Nanobody design against an HTH tetR-type domain-containing protein

The target, an HTH tetR-type domain-containing protein from Actinomycetes: MARPRAFDEETAVDQATEVFWRKGYHATSTRDLGEALELNPSSLYRTFGDKHRLFLRALDHYRATESTDGCQRFRNAPPTIDALVEAVTAVALGGDAQAADPAGCFVINTAAELGSTDPEVSRRTETAFDLTRTGLVDLLTRLRDSGELPSEADPAALTDLLFTLILGWRLRARAGHDPKDIRRSIEHATRHLA

The starting nanobody, numbered sequentially along its chain: EVQLVESGGGLVQPGGSLRLSCAASGGLSRLAAVGWFRQAPGKEREFVAAIRLLFGSTAYADSVKGRFTISADNSKNTAYLQMNSLKPEDTAVYYCAKRLLRRPLDWGQGTLVTVSS

The predicted pose of the binder on its target:
């Protein structure tokens, strides 16, 4: 077996993630992917199977980096209301300005496009959402245990509320709403949880 | 396999300019993204700028917006960081790296930038 110089599969998945994030699943053709990845169709199919399998790889890639980072942001935050506001703002607006990412959130965009019709996609988007909820429950529980929230606060209910709001704020970002308006909404909601 | 080598660091007075280069042996077009990071003495390495090479999208840390510009030249297989209006706070070792989303990989050796009178 004579193989050409190593094809960087991880780089190819990252490039595909960007294409899918910008265009969506259905609007992305295999020709689009071939051009972006500089692969002919036989190499694309041999490596990834098909467009759907590559899309699933892209979702897993996003979760392993972006969704995990969001979860860790909540888990690493000290149990203060100010730290909660900061962490929610970072997650809702896509973290700090560290990446030249497409607008919005890949997972939210995908859930809107395919979440009701594709079980393999839905399972992956739900796993990514679960990471966010896990981080939130952890931080909110620590806030209650530290006295920053009342002892009767319900971290699970507050998690559900904040998670729902985060979906909305990320959708507003995708829609091109003014970041200052989104930030004001985040601060208002987060500071009035209890 | 793409290897990244930084160059262009040096000593400059406050208000001055430098251009850093990140040469990509093996081809810049084979990368998804390149990021610049810096580490001041006694501090954690921090993000400075990134470019996604497929569509040319860029991002900058708040501390450098308006002063620094990242760019790429596929014909020279090199990414650049143009640093203007330099401040003493910009003193650091500057690194370029491949990026997969926000995850930096395969760091170079770094190039020292010193901003001092």
């Amino acid at each position: 077996m004579a193989r050409p110089r190593a094809f960087d599969e991880e780089t190819a998945v990252d490039q595909a993630t960007e294409v899918f994030w910008r265009k969506g699943y259905h609007a992305t053709s295999t020709r689009d992917l071939g051009e972006a990845l500089e692969l002919n169709p036989s190499s694309l199919y041999r490596t990834f199977g098909d467009k759907h399998r590559l899309f699933l790889r892209a979702l897993d890639h996003y979760r392993a980096t972006e969704s995990t980072d969001g979860c860790q942001r909540f888990r690493n935050a000290p149990p203060t209301i100010d730290a909660l506001v900061e962490a929610v703002t970072a997650v809702a607006l896509g973290g700090d300005a560290q990446a030249a990412d497409p607008a919005g959130c890949f997972v939210i965009n995908t859930a809107a496009e395919l979440g009701s019709t594709d079980p393999e996609v839905s399972r992956r988007t739900e796993t990514a959402f679960d990471l966010t909820r896990t981080g939130l429950v952890d931080l909110l529980t620590r806030l209650r245990d530290s006295g920053e929230l009342p002892s009767e606060a319900d971290p699970a209910a507050l998690t559900d509320l904040l998670f729902t709001l985060i979906l909305g704020w990320r959708l507003r970002a995708r829609a091109g709403h003014d970041p200052k308006d989104i930030r004001r909404s985040i601060e208002h909601a987060t500071r009035h949880l209890a | 396999e793409v290897q990244l080598v930084e160059s262009g660091g040096g000593l400059v007075q406050p208000g001055g300019s430098l251009r850093l280069s990140c040469a990509a042996s093996g081809g810049l077009s084979r990368l998804a993204a390149v990021g610049w990071f810096r580490q001041a003495p006694g501090k954690e390495r921090e993000f400075v700028a990134a470019i996604r090479l497929l569509f040319g999208s860029t991002a900058y840390a708040d501390s450098v917006k308006g002063r620094f510009t990242i760019s790429a030249d596929n014909s020279k297989n090199t990414a650049y960081l143009q640093m203007n209006s330099l401040k003493p706070e910009d003193t650091a070792v500057y690194y370029c790296a491949k990026r997969l989303l926000r995850r930096p990989l395969d760091w170079g050796q770094g190039t020292l930038v010193t901003v001092s009178s």

Every structure and binding outcome here is a prediction drawn from a modelled interface, and none has been measured.

1. What is the effect of L101K, in the binder's CDR3, on binding to the target? Prediction: strongly negative. In the starting design, our first parent, L101 lies against the target's H61, Y62 and E66, while its backbone makes a hydrogen bond to target D14. With lysine, the model cannot place the binder reliably. One might expect a positive charge to suit these acidic neighbours, but the site may need leucine's compact, nonpolar shape more. The parent stays.

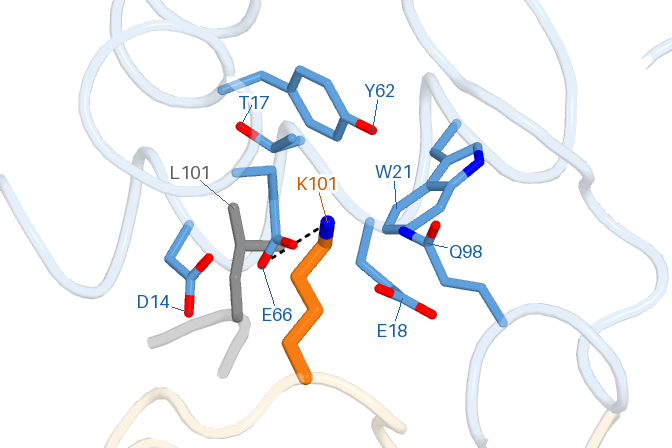
L101K near target D14, Y62 and E66, with the old side chain in gray, the new one in orange and target residues in blue. Only one of the repeated predictions is pictured each time, with dashes for its possible hydrogen bonds; the text follows the consensus of the predictions, so the two can differ.

2. Could you say whether L101I is a favourable change for binding? Prediction: no, highly unfavourable. Again no dependable pose emerges, so there are no new contacts to compare with leucine's. Isoleucine is just as nonpolar and the same size, but it branches closer to the backbone. We can infer that, in this parent at least, shape matters as well as hydrophobicity. Leucine is retained.

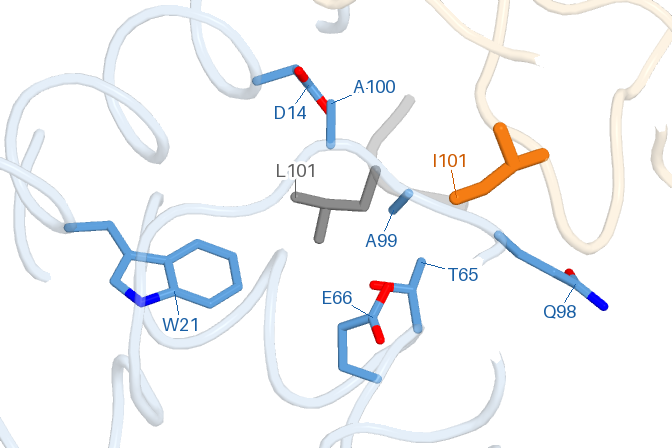
L101I laid onto the parent's pose, with target D14, W21, T65 and E66.

3. Does R99L+P104A, a pair of CDR3 substitutions, undermine what the parent already does well? Prediction: no, it builds on it. The binder's R99 has a hydrogen bond to the backbone of target Q98, whereas L99 only grazes D14 and Q98. Position 104 makes no lasting contact as either proline or alanine. Elsewhere, binder S57 gains a hydrogen bond to the backbone of target A100, and binder R102 loses its backbone bond to E66. This exchange does not obviously explain the gain, and neither substitution can be credited alone. Both are carried forward in the new parent.

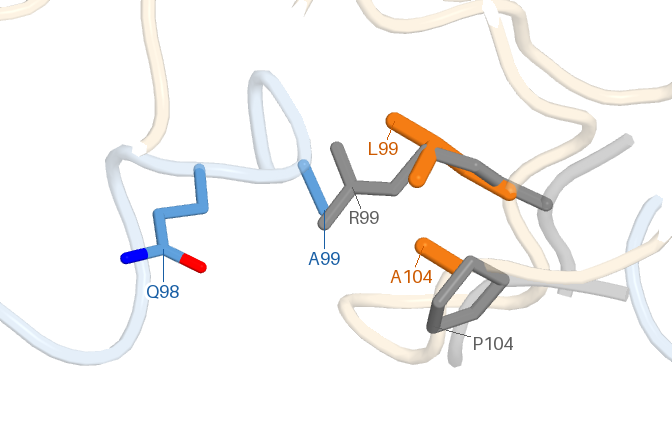
R99L+P104A, with target Q98 and A99.

4. Should A32L+S57T, in CDR1 and CDR2, be considered a downgrade from the parent? Prediction: yes, a large downgrade. The parent's A32 rests against target D14, and its S57 forms hydrogen bonds with target R22 and the A100 backbone. The variant has no trustworthy pose. Leucine may crowd D14, or threonine's extra methyl group may disturb the placement of the hydroxyl, but this step cannot separate the two. Neither is kept.

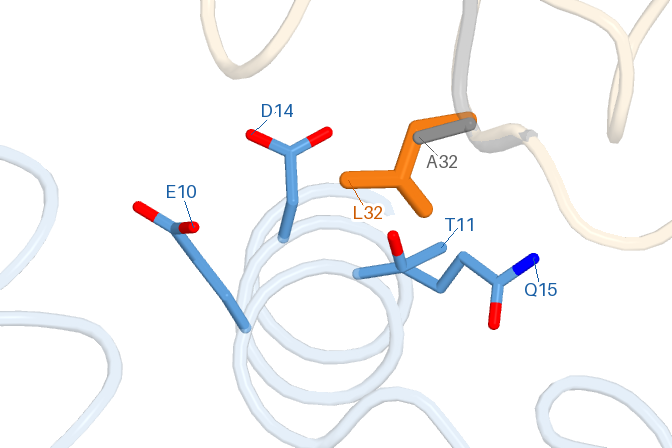
A32L laid onto the parent's pose, with target E10, T11, D14 and Q15.

5. What does L101I+R103K, both in CDR3, do to binding? Prediction: the effect is about neutral. I101 keeps the backbone hydrogen bond to target D14, but its side chain meets D14, T17 and W21 instead of H61, Y62 and E66. Binder position 103 trades arginine's contact with target T65 for a lysine salt bridge to E10. Binder F47 also reaches target A99, and binder R102 bonds to the backbone of G94.

Isoleucine is therefore tolerated here, unlike in step 2. Since this variant also carries R99L+P104A, we cannot say that R103K is responsible. The parent is unchanged.

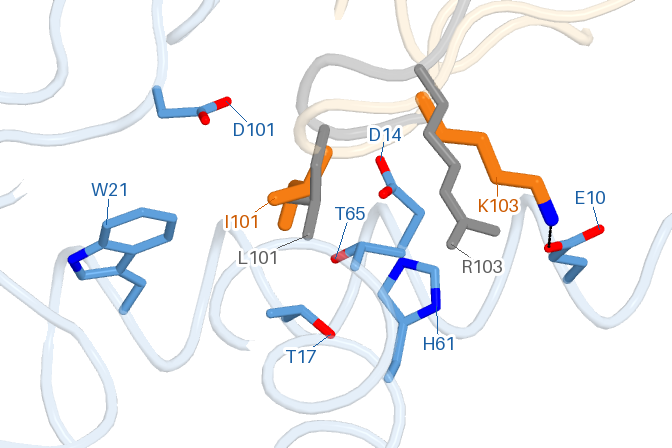
L101I+R103K, with target E10, D14, T17, W21, H61 and T65.

6. Is A59G, in CDR2, a favourable change? Prediction: yes, favourable. The binder's A59 sits against target A97 and A100, while glycine only brushes A99 and A100. Contacts appear elsewhere: binder A61 meets target D96, and binder R102 meets Q98. Removing the methyl group may let this stretch of the target settle closer, apparently outweighing the cost of bringing binder D62 near the like charge of D96. A59G joins the parent.

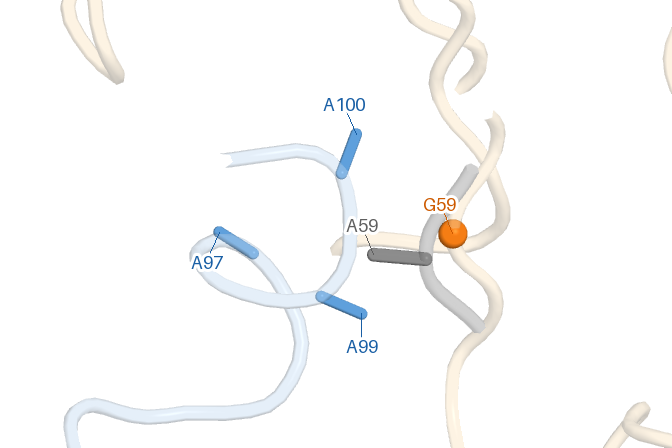
A59G, with target A97, A99 and A100.

7. Does L101K undermine the parent as it now stands? Prediction: yes, severely. This time there is a pose to inspect. Lysine forms a salt bridge with target E10 and still touches H61 and T65, but leucine's contact with Y62 and the backbone hydrogen bond to D14 are gone. So are binder A61's contact with target D96 and binder K98's salt bridge with D8. The new charge pair seems a poor return for unseating the loop. L101 stays.

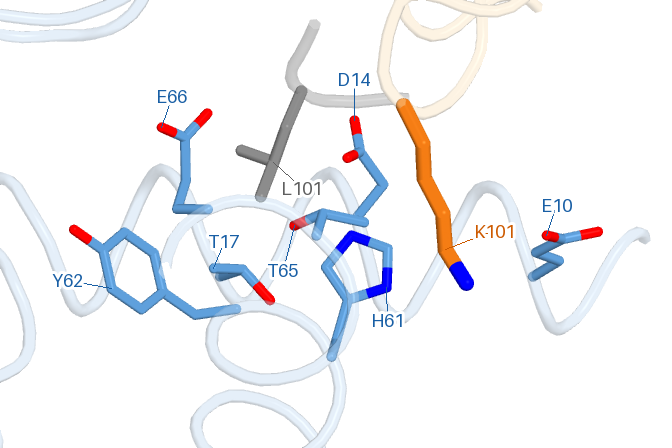
L101K, with target E10, D14, H61, Y62 and T65.

8. Would you count R30S, in CDR1, as a downgrade? Prediction: no, essentially a lateral move. The binder's R30 lies along target R5 and A6 and bonds to the A6 backbone, but it also puts two positive charges close together. Serine gives up all of this and has only a glancing contact with T11. The lost contacts and the relieved repulsion may roughly cancel. The parent keeps R30.

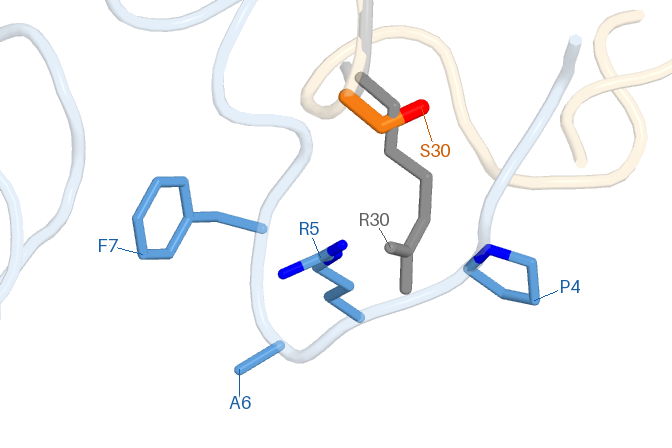
R30S, with target P4, R5, A6 and F7.

9. What is the effect of S57E, in CDR2, on binding? Prediction: negative. A glutamate beside target R22 looks like a salt bridge in the making, yet E57 merely leans against that arginine. Both of serine's hydrogen bonds, to R22 and to the A100 backbone, disappear. A short side chain with a hydroxyl seems better placed to link these partners than a longer, charged one. The substitution is dropped.

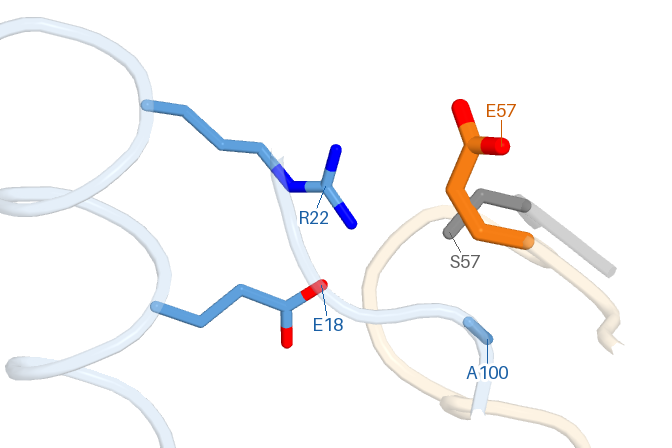
S57E, with target E18, R22 and A100.

10. Can we call A32Q, in CDR1, a favourable change? Prediction: no, very unfavourable. Alanine fits against target D14, and with glutamine the model finds no convincing way to seat the binder. Glutamine could in principle donate a hydrogen bond to aspartate, but it needs room to do so. Both this substitution and the leucine of step 4 enlarge position 32, which suggests that space is tight, although only glutamine is tested alone. A32 stays.

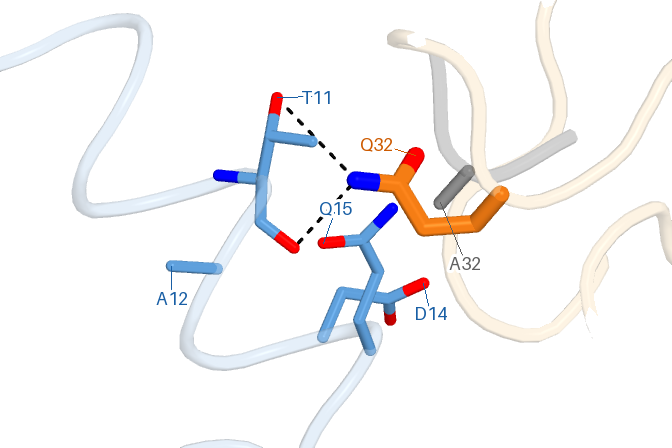
A32Q, with target T11, A12, D14 and Q15.

11. Does L54G+G59A, both in CDR2, undermine what the parent does well? Prediction: yes, badly. No reliable pose is found. L54G removes the side chain that rests on target A36 and makes the loop more flexible, while G59A reverses the gain of step 6. Earlier designs hold a pose with A59, so suspicion falls on the loss of leucine, but that substitution is not tested by itself. Neither is adopted.

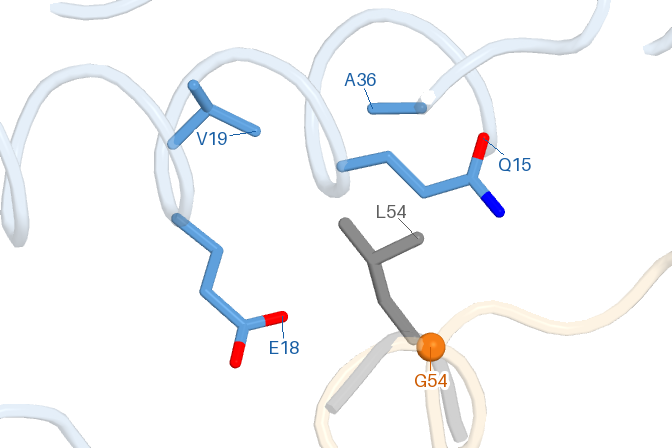
L54G laid onto the parent's pose, with target Q15, E18, V19 and A36.

12. Is the S57Y variant a downgrade from the parent? Prediction: yes, a downgrade. Tyrosine spreads over target R22, A100 and P102, but makes neither of serine's hydrogen bonds. Although binder R102 gains a contact with target A99, binder F47 and A61 lose theirs with D96, and binder R30 no longer lies against A6. Tyrosine has a hydroxyl too, but its ring presumably holds that group too far out. S57 remains.

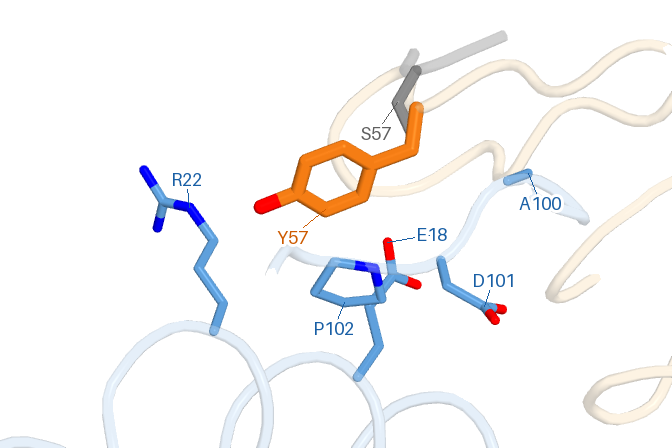
S57Y, with target E18, R22, A100, D101 and P102.

13. What effect does R102S, in CDR3, have on binding? Prediction: positive. The binder's R102 forms salt bridges with target E66 and D101 and touches A97 and Q98. Serine gives up both bridges, but keeps the A97 contact and makes hydrogen bonds to E66 through both its side chain and its backbone. Binder R52 now takes up D101, binder F47 reaches A99, and the backbone of binder R30 bonds to T11, while the R30 contact with A6 and the A61 contact with D96 are lost.

The smaller residue may let the loop sit snugly on E66 while leaving D101 free for another arginine. R102S is carried forward.

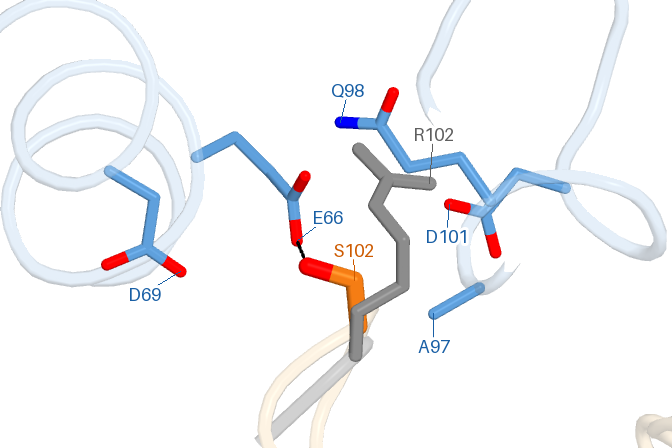
R102S, with target E66, A97, Q98 and D101.

14. Would you say that T58S+L100P, in CDR2 and CDR3, is favourable for binding? Prediction: no, strongly unfavourable. The parent's T58 only skims target A99 and A100, whereas its L100 lies against E10 and D14. The variant cannot be placed with confidence. Proline would remove leucine's reach and constrain the backbone right beside L101's hydrogen bond to D14. That makes it the likelier cause, though the pair does not prove it. The parent stands.

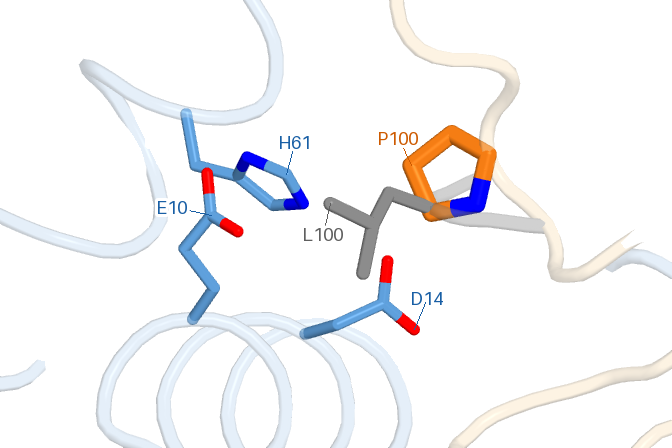
L100P laid onto the parent's pose, with target E10, D14 and H61.

15. Does S57W+T58L, both in CDR2, undermine the parent's hold on the target? Prediction: yes, by a wide margin. W57 touches target P102 in place of serine's two hydrogen bonds, L58 finds no consistent partner, and the whole binder shifts. Binder A32 moves from target D14 to E18, binder R52 meets W21 and loses its salt bridge to D14, and the binder's backbone bond from R30 to T11 gives way to one from S29 to Q15. Bulk at position 57 plausibly drives the shift, but T58L may contribute. Neither is kept.

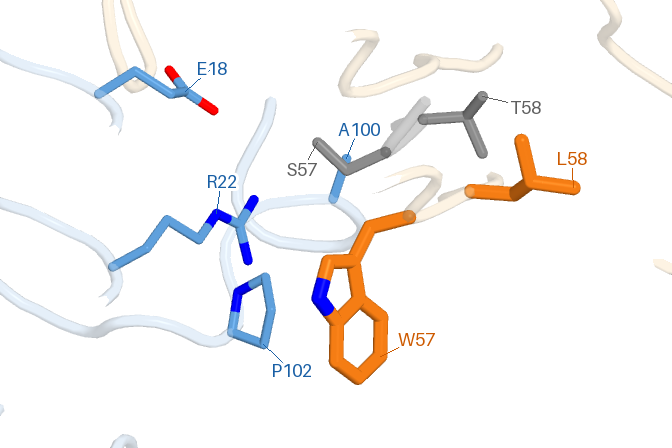
S57W+T58L, with target E18, R22, A100 and P102.

The best design is the one from step 13, carrying A59G+R99L+P104A+R102S. Its modelled interface is confident, and it is predicted to bind far better than the starting nanobody.

Its sequence: EVQLVESGGGLVQPGGSLRLSCAASGGLSRLAAVGWFRQAPGKEREFVAAIRLLFGSTGYADSVKGRFTISADNSKNTAYLQMNSLKPEDTAVYYCAKLLLSRALDWGQGTLVTVSS

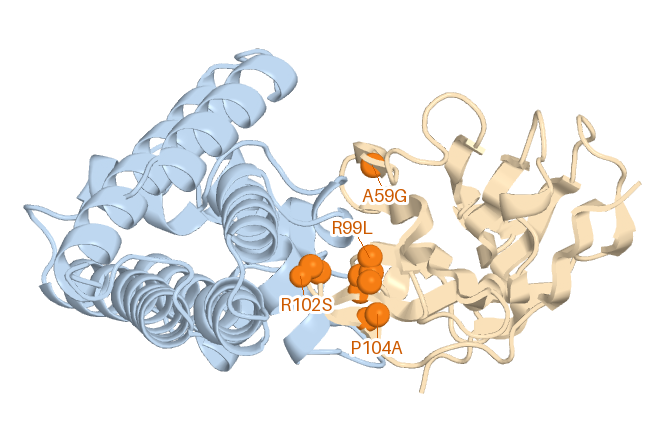
The whole final complex, with the target in pale blue, the binder in pale orange and the side chains that differ from the start as orange spheres.

What, then, does this target want from a binder? Its site is rich in acidic residues, and the final model pairs binder R52 with target D14, E18 and D101, binder K98 with D8, and binder R103 with D69. Around these charges, binder F47 covers target D96, A97 and A99, L54 meets A36, F55 lies across E18, V19 and R22, and L100 rests on E10 and D14. Most of these binder residues are never varied alone, so their roles are read from the model.

The predictions favor leucine at binder position 101, with its side chain against target H61 and Y62 and its backbone bonded to D14. They also favor small residues at several close approaches: alanine at 32, glycine at 59, serine at 57 to link target R22 with the A100 backbone, and serine at 102 to engage target E66. L99 and A104 are favored as a pair, and position 30 tolerates either arginine or serine.

They argue against lysine at 101 and larger side chains at 32 or 57, and give reason for caution with isoleucine at 101, glycine at 54 and proline at 100. Even on this acidic surface, the predictions favor a close fit with well-placed hydrogen bonds over simply adding positive charge.